User: How can a nanobody grip a patch where exposed hydrophobic side chains lie among charged ones? The target is Rap guanine nucleotide exchange factor 6 from Protostomia, possibly a single domain of it.

Target: MARASERHFLHCLKKHIPQRTADDLDIIYAYLRGLEALSSLREPALRAICKNVRYEFHDANDILYCRGEISSCWYILLTGSVFIDGSMFLPRSSFGKRTAGCARRPNECLILEPSEMIVVSL

Starting nanobody: DVQLVESGGGLVQPGGSLRLSCAASGRTFSIYLMGWFRQAPGKEREFIGAIEWDDGKPYYALSEYGRFTISRDNSKNTLYLQMNSLRPEDTAVYYCAAMEGPVAIDDGNFDYWGQGTLVTVSS

The two are predicted to dock like this:
Amino acid sequence: MARASERHFLHCLKKHIPQRTADDLDIIYAYLRGLEALSSLREPALRAICKNVRYEFHDANDILYCRGEISSCWYILLTGSVFIDGSMFLPRSSFGKRTAGCARRPNECLILEPSEMIVVSL
Amino acid sequence: DVQLVESGGGLVQPGGSLRLSCAASGRTFSIYLMGWFRQAPGKEREFIGAIEWDDGKPYYALSEYGRFTISRDNSKNTLYLQMNSLRPEDTAVYYCAAMEGPVAIDDGNFDYWGQGTLVTVSS
Repeated sequence: MARASERHFLHCLKKHIPQRTADDLDIIYAYLRGLEALSSLREPALRAICKNVRYEFHDANDILYCRGEISSCWYILLTGSVFIDGSMFLPRSSFGKRTAGCARRPNECLILEPSEMIVVSL
Repeated sequence: DVQLVESGGGLVQPGGSLRLSCAASGRTFSIYLMGWFRQAPGKEREFIGAIEWDDGKPYYALSEYGRFTISRDNSKNTLYLQMNSLRPEDTAVYYCAAMEGPVAIDDGNFDYWGQGTLVTVSS
């Protein structure tokens, strides 16, 4: 079961970003390397992401972002579910990436149930 | 490849119940989600719900009001749809579908489809 590995990852991820040690970054990297949403990234790019990647939790019925907001990050869902433009996103899927030529959110994102996510800054 | 075969469809009276089955075979270890869709005559295909294949957690369409329950028998690689309190508007062809990659729920993202099983709700 991967639950113990995920708990260790989450512990490291939830640390205040300036407090992350080299060991913390290695643990974060090892976990993120296994995610399909990040599988196309080469090691230097992925290690750069590990330095600022964040954890967020949101309750059911929260609006994660509104249509028209500036897109400053994208997300990988860890638990829960979200709803965007008629489509449901489930754990391990990603959402919120910018489309070419559009710096603003095209649609709102509704949190359907208590949800945990990885937040990747642009 | 993954092959999906639905069964359990038929004629049922309003207020009745029916249990649909979907047997999965082939490379079932690659499945991320399995789910149920339906298509009534003249209408677009409608998502009913899905189950995450690893942990068995179900997810239902926002329009679902609790009459339908999705479950899985891990030992038989079989997905179920229990339909209760059936109404004439539930008449449709019901499809089982499977998705390999963790992407949004949308018809175009499901890689494998069954042939469908007809459910007719009529007196």

Advisor: It has to cover nonpolar surface, including the target's Met88, Phe89 and Leu90, while leaving nearby charges with water or a partner. Numbering runs sequentially along each chain, without an antibody scheme. All structures and outcomes here are computed, and none is confirmed by experiment.

User: Is the Y32F variant predicted to bind the target more strongly?

Advisor: No, it appears to bind far more weakly. In the binder's CDR1, Tyr32 hydrogen bonds to the backbone of target Pro91 and rests against Arg92. Phenylalanine keeps the ring but yields no reliable binding mode, suggesting that the hydroxyl is an important anchor.

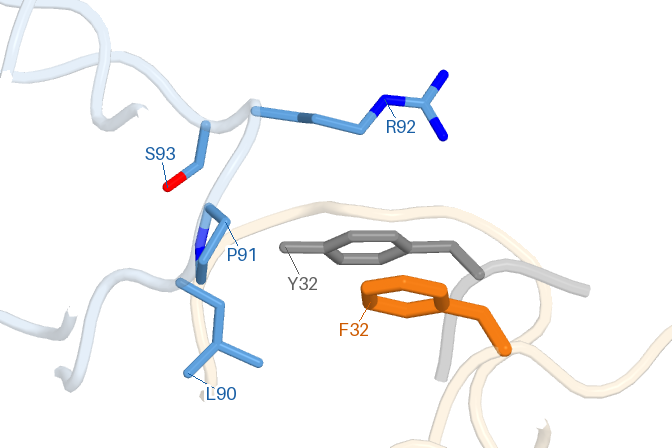
Y32F near target Pro91 and Arg92, with the old side chain gray, the new one orange and target residues blue. Here and below, any dashes link polar atoms that lie close in one sampled model; the text follows the consensus of the predictions, so the two can differ.

User: Does Y59I reduce the binder's predicted affinity?

Advisor: Yes, it reduces it sharply. Tyr59 in CDR2 lies against target Ser81 and Leu90. With isoleucine the complex becomes uncertain, perhaps because a short, branched side chain cannot cover the same surface.

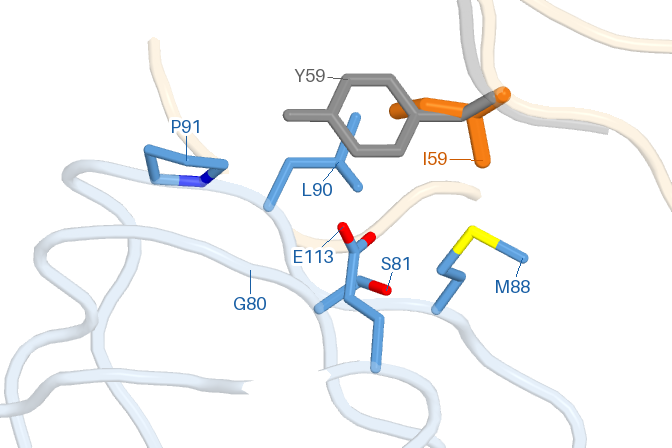
Y59I overlaid on the earlier pose, near target Ser81 and Leu90.

User: Does Y59F hurt the modelled binding?

Advisor: Yes, it hurts it badly. Although the ring remains, the nanobody has no dependable placement. The hydroxyl seems to matter, though tyrosine's contacts with target Ser81 and Leu90 do not show why.

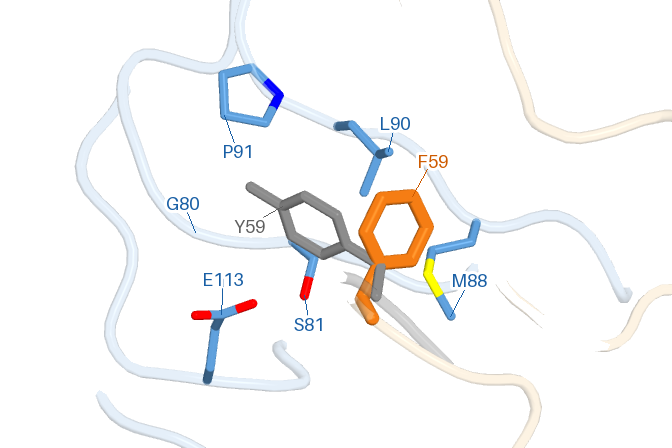
Y59F overlaid on the earlier pose, beside target Ser81 and Leu90.

User: Is the Y32E variant expected to bind more strongly?

Advisor: No, it appears to bind much more weakly. Glutamate could in principle pair with target Arg92, but no convincing complex forms. It probably replaces neither tyrosine's flat face nor its hydrogen bond to the Pro91 backbone.

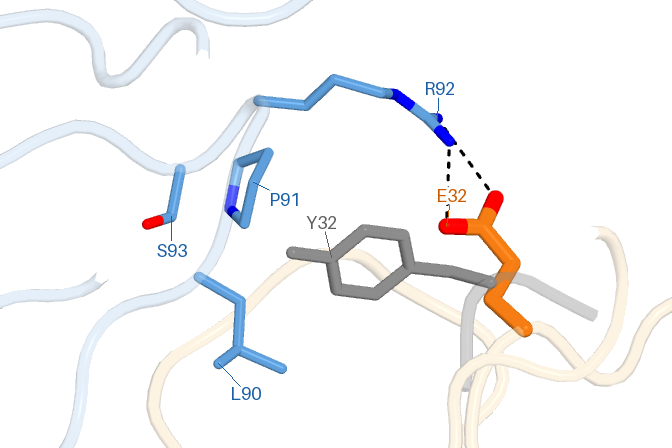
Y32E with target Pro91 and Arg92.

User: Does Y59L lower the computed affinity?

Advisor: Yes, it lowers it greatly. Tyrosine's fit against target Ser81 and Leu90 gives way to an uncertain arrangement, so hydrophobicity alone seems insufficient. The starting design remains the template, the best so far, on which each trial builds.

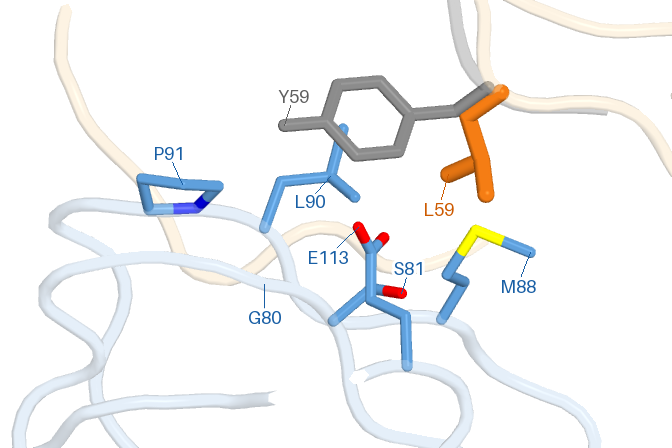
Y59L superimposed on the earlier pose, near target Ser81 and Leu90.

User: Does G101K hurt predicted binding?

Advisor: No, it helps. Gly101 in CDR3 makes no lasting contact with the target, whereas lysine reaches target Glu36 and forms a salt bridge. The gain plausibly comes from adding a charge pair at an unused position. G101K joins the template.

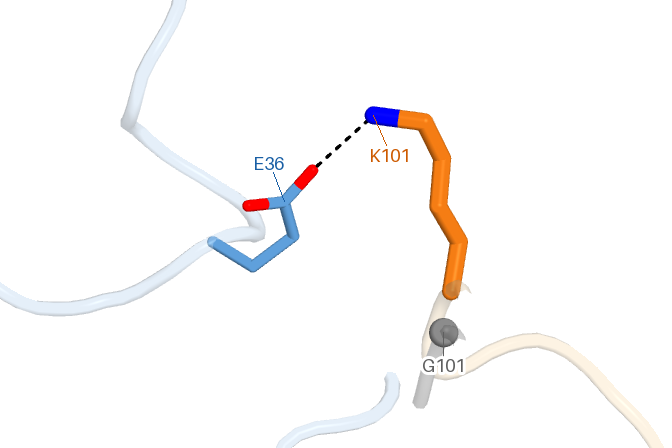
G101K with target Glu36.

User: Is the Y32L variant predicted to bind more strongly than this template?

Advisor: No, it appears to bind far more weakly. Leucine still leans on target Arg92, but the hydrogen bond to Pro91 is gone, and binder Pro102 loses contact with target Ser93. As with the other replacements here, the missing hydroxyl is a likely cause.

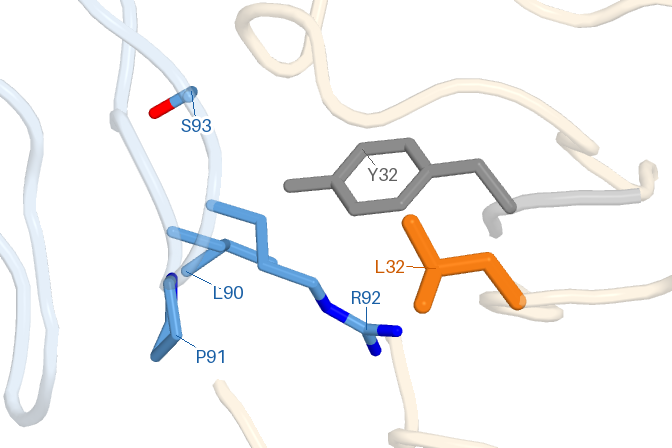
Y32L with target Pro91, Arg92 and Ser93.

User: Does I105V reduce the expected affinity?

Advisor: No, it raises it, and the mutation is carried forward. At this CDR3 position, both residues make a main-chain hydrogen bond with target Met88 and nestle against Met88 and Leu90. The contacts therefore leave the gain unexplained, though the smaller valine may fit more easily.

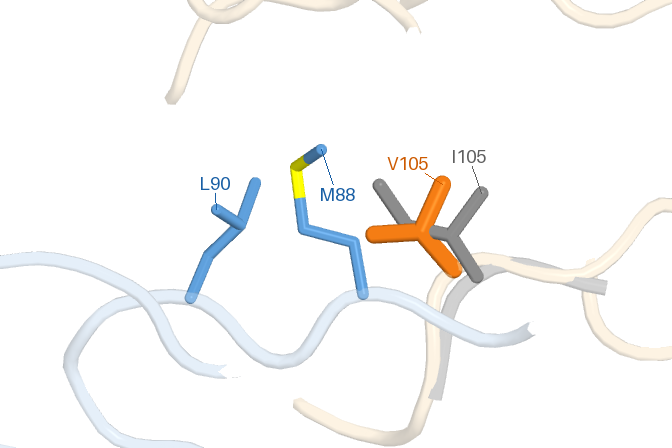
I105V with target Met88 and Leu90.

User: Does V105T hurt binding in the predictions?

Advisor: Yes, severely. Threonine has nearly valine's shape, yet the binder no longer docks convincingly. Exchanging a methyl for a hydroxyl probably puts a poorly satisfied polar group against target Met88 and Leu90.

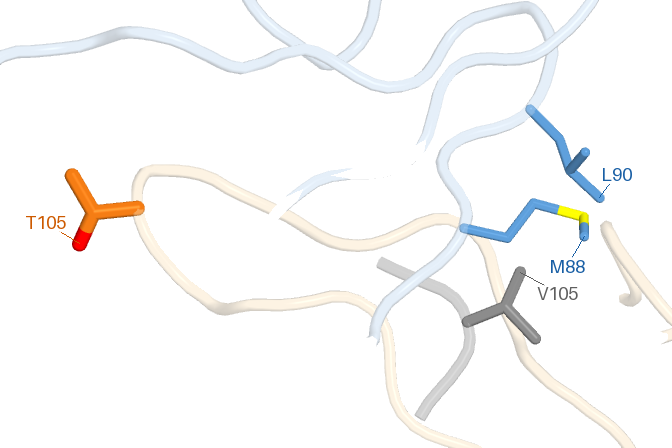
V105T overlaid on the earlier pose, near target Met88 and Leu90.

User: Is the K57Y variant predicted to bind more tightly?

Advisor: No, it appears to bind more weakly. Lys57 in CDR2 forms a salt bridge with target Glu113, which tyrosine only grazes. Losing the positive charge is the likely cost.

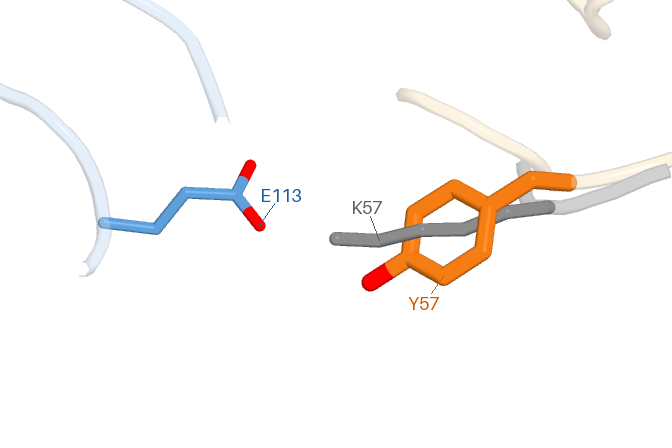
K57Y with target Glu113.

User: Does K57W reduce the modelled affinity?

Advisor: Yes, it reduces it greatly. Tryptophan gives up the bridge to target Glu113 and finds no stable partner, while binder Tyr59 loses contact with target Ser81. Its bulk may disturb the neighboring packing on top of removing the charge.

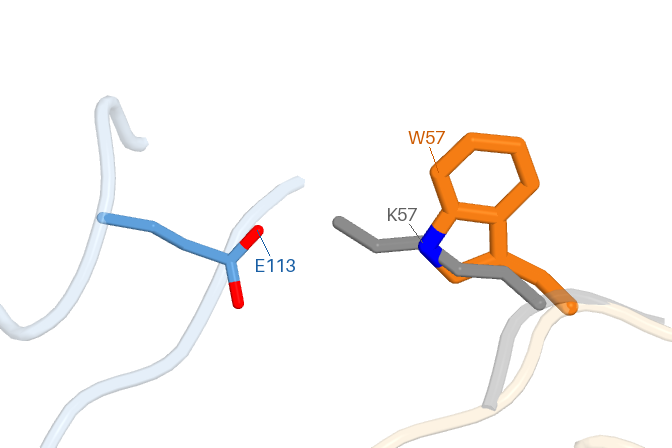
K57W with target Glu113.

User: Does Y59L hurt predicted binding on the current template?

Advisor: Yes, it again hurts badly. This time the complex is defined, with leucine touching target Met88 and Leu90 where tyrosine touches Ser81 and Leu90. The new hydrophobic contact apparently cannot make up for tyrosine's reach and polar tip.

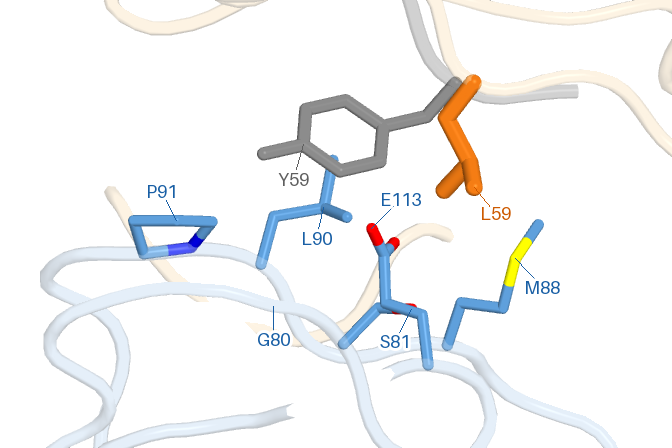
Y59L with target Ser81, Met88 and Leu90.

User: Is the A104D variant predicted to bind more strongly?

Advisor: No, it appears to bind far more weakly. Ala104 in CDR3 sits against target Phe89, and aspartate leaves no trustworthy arrangement. A larger, charged group would probably have to shed water there with nothing in return.

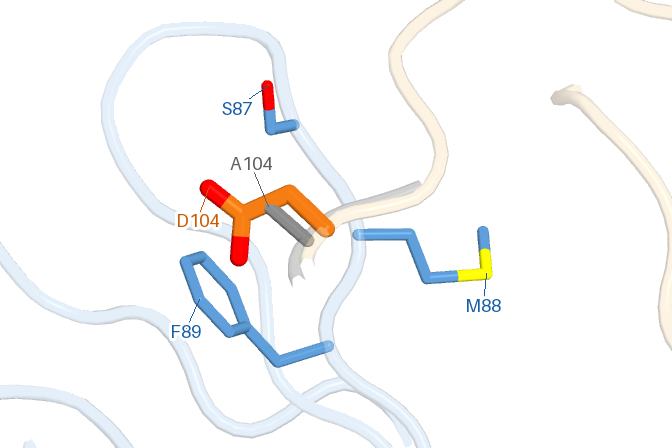
A104D superimposed on the earlier pose, near target Ser87, Met88 and Phe89.

User: Does E52I reduce the computed affinity?

Advisor: No, it raises it. Glu52 in CDR2 forms a salt bridge with target Arg92, while isoleucine settles against target Pro91. In this variant Arg92 pairs with binder Asp54, so the binder plausibly gains nonpolar contact without stranding that charge. E52I enters the template.

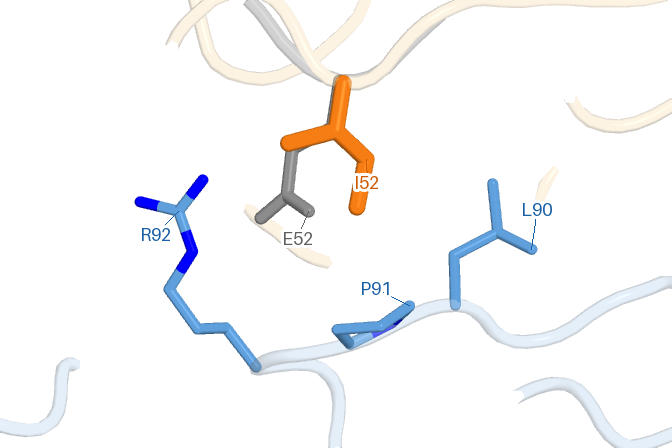
E52I with target Leu90, Pro91 and Arg92.

User: Does Y59G hurt the expected binding?

Advisor: Yes, it hurts it. Tyr59 now covers target Ser81, Leu90 and Pro91, and glycine holds none of them. Binder Lys57 also loses its bridge to target Glu113, and framework Leu62 leaves target Phe83 and Leu112, suggesting that tyrosine helps seat this whole side of the nanobody.

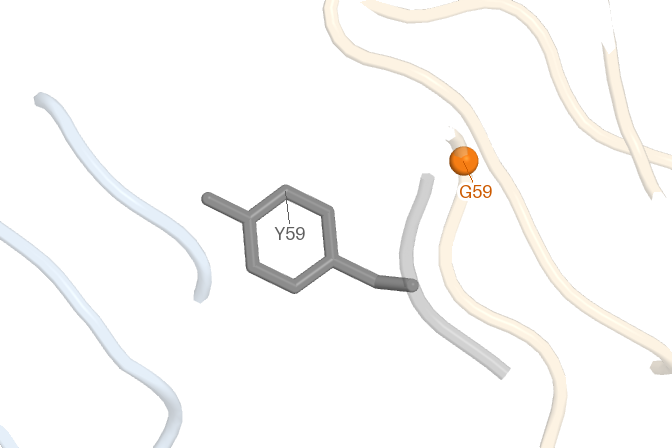
Y59G, with the earlier binder overlaid on the new pose.

User: Is the I52Y variant predicted to bind more strongly?

Advisor: No, it appears to bind more weakly. Tyrosine keeps the contact with target Pro91 and adds one with Arg92, but binder Asp54 loses its salt bridge to that arginine. The ring may crowd out a more valuable interaction.

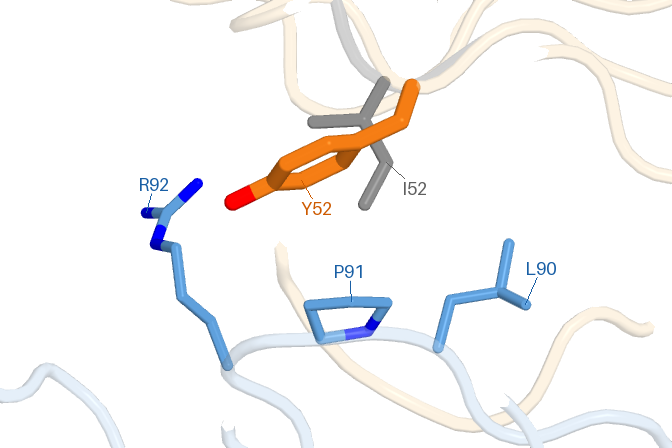
I52Y with target Leu90, Pro91 and Arg92.

User: Does V105S lower the predicted affinity?

Advisor: Yes, it lowers it sharply. Valine's fit on target Met88 and Leu90 gives way to an unresolved binding mode. Serine could offer the same backbone hydrogen bond, so, as with threonine, the loss of nonpolar surface is the likely problem.

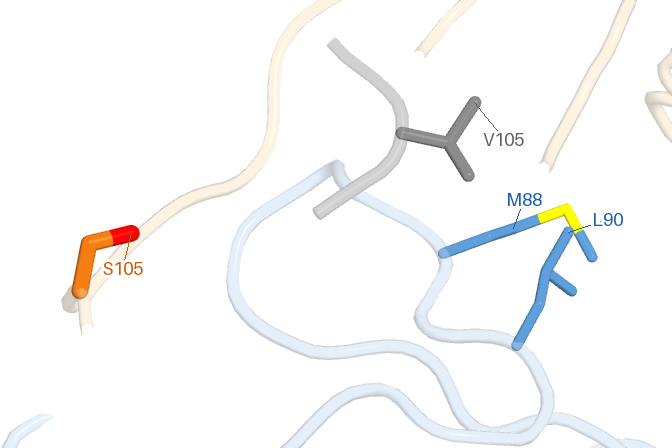
V105S overlaid on the earlier pose, beside target Met88 and Leu90.

User: Which design ranks highest overall?

Advisor: The template carrying E52I, G101K and I105V, which is predicted to bind far better than the start, with a confidently modelled interface.

Its sequence: DVQLVESGGGLVQPGGSLRLSCAASGRTFSIYLMGWFRQAPGKEREFIGAIIWDDGKPYYALSEYGRFTISRDNSKNTLYLQMNSLRPEDTAVYYCAAMEKPVAVDDGNFDYWGQGTLVTVSS

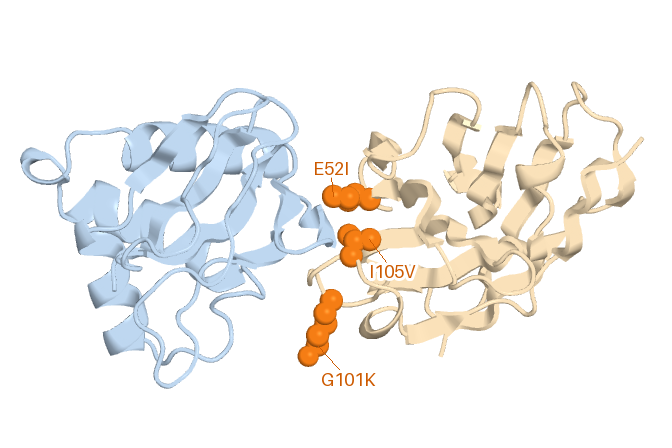
The whole final complex, with the target pale blue, the binder pale orange and the side chains changed by E52I, G101K and I105V as orange spheres.

User: What does this target want from a binder?

Advisor: The predictions favor close coverage of the target's stretch from Met88 to Arg92. Binder Tyr32 hydrogen bonds to the backbone of target Leu90 and Pro91, while binder Tyr59 lies across target Ser81, Leu90 and Pro91. No tested replacement matches either tyrosine, not even phenylalanine.

Compact nonpolar side chains suit the rest of this stretch: binder Ile52 on target Pro91, Ala104 on target Phe89, and Val105 on target Met88 and Leu90, with its backbone bonded to Met88. Binder Leu33, Leu62 and Pro102 add packing, though no trial mutates them.

Around this core, the predictions favor complementary charges, with binder Lys57 facing target Glu113 and binder Asp54 facing target Arg92. Lysine is also preferred over glycine at binder position 101, although its bridge to target Glu36 is not among the final design's steady contacts.

They disfavor polar residues at binder position 105, aspartate at 104, aromatic rings at 52 or 57, and the loss of either tyrosine hydroxyl.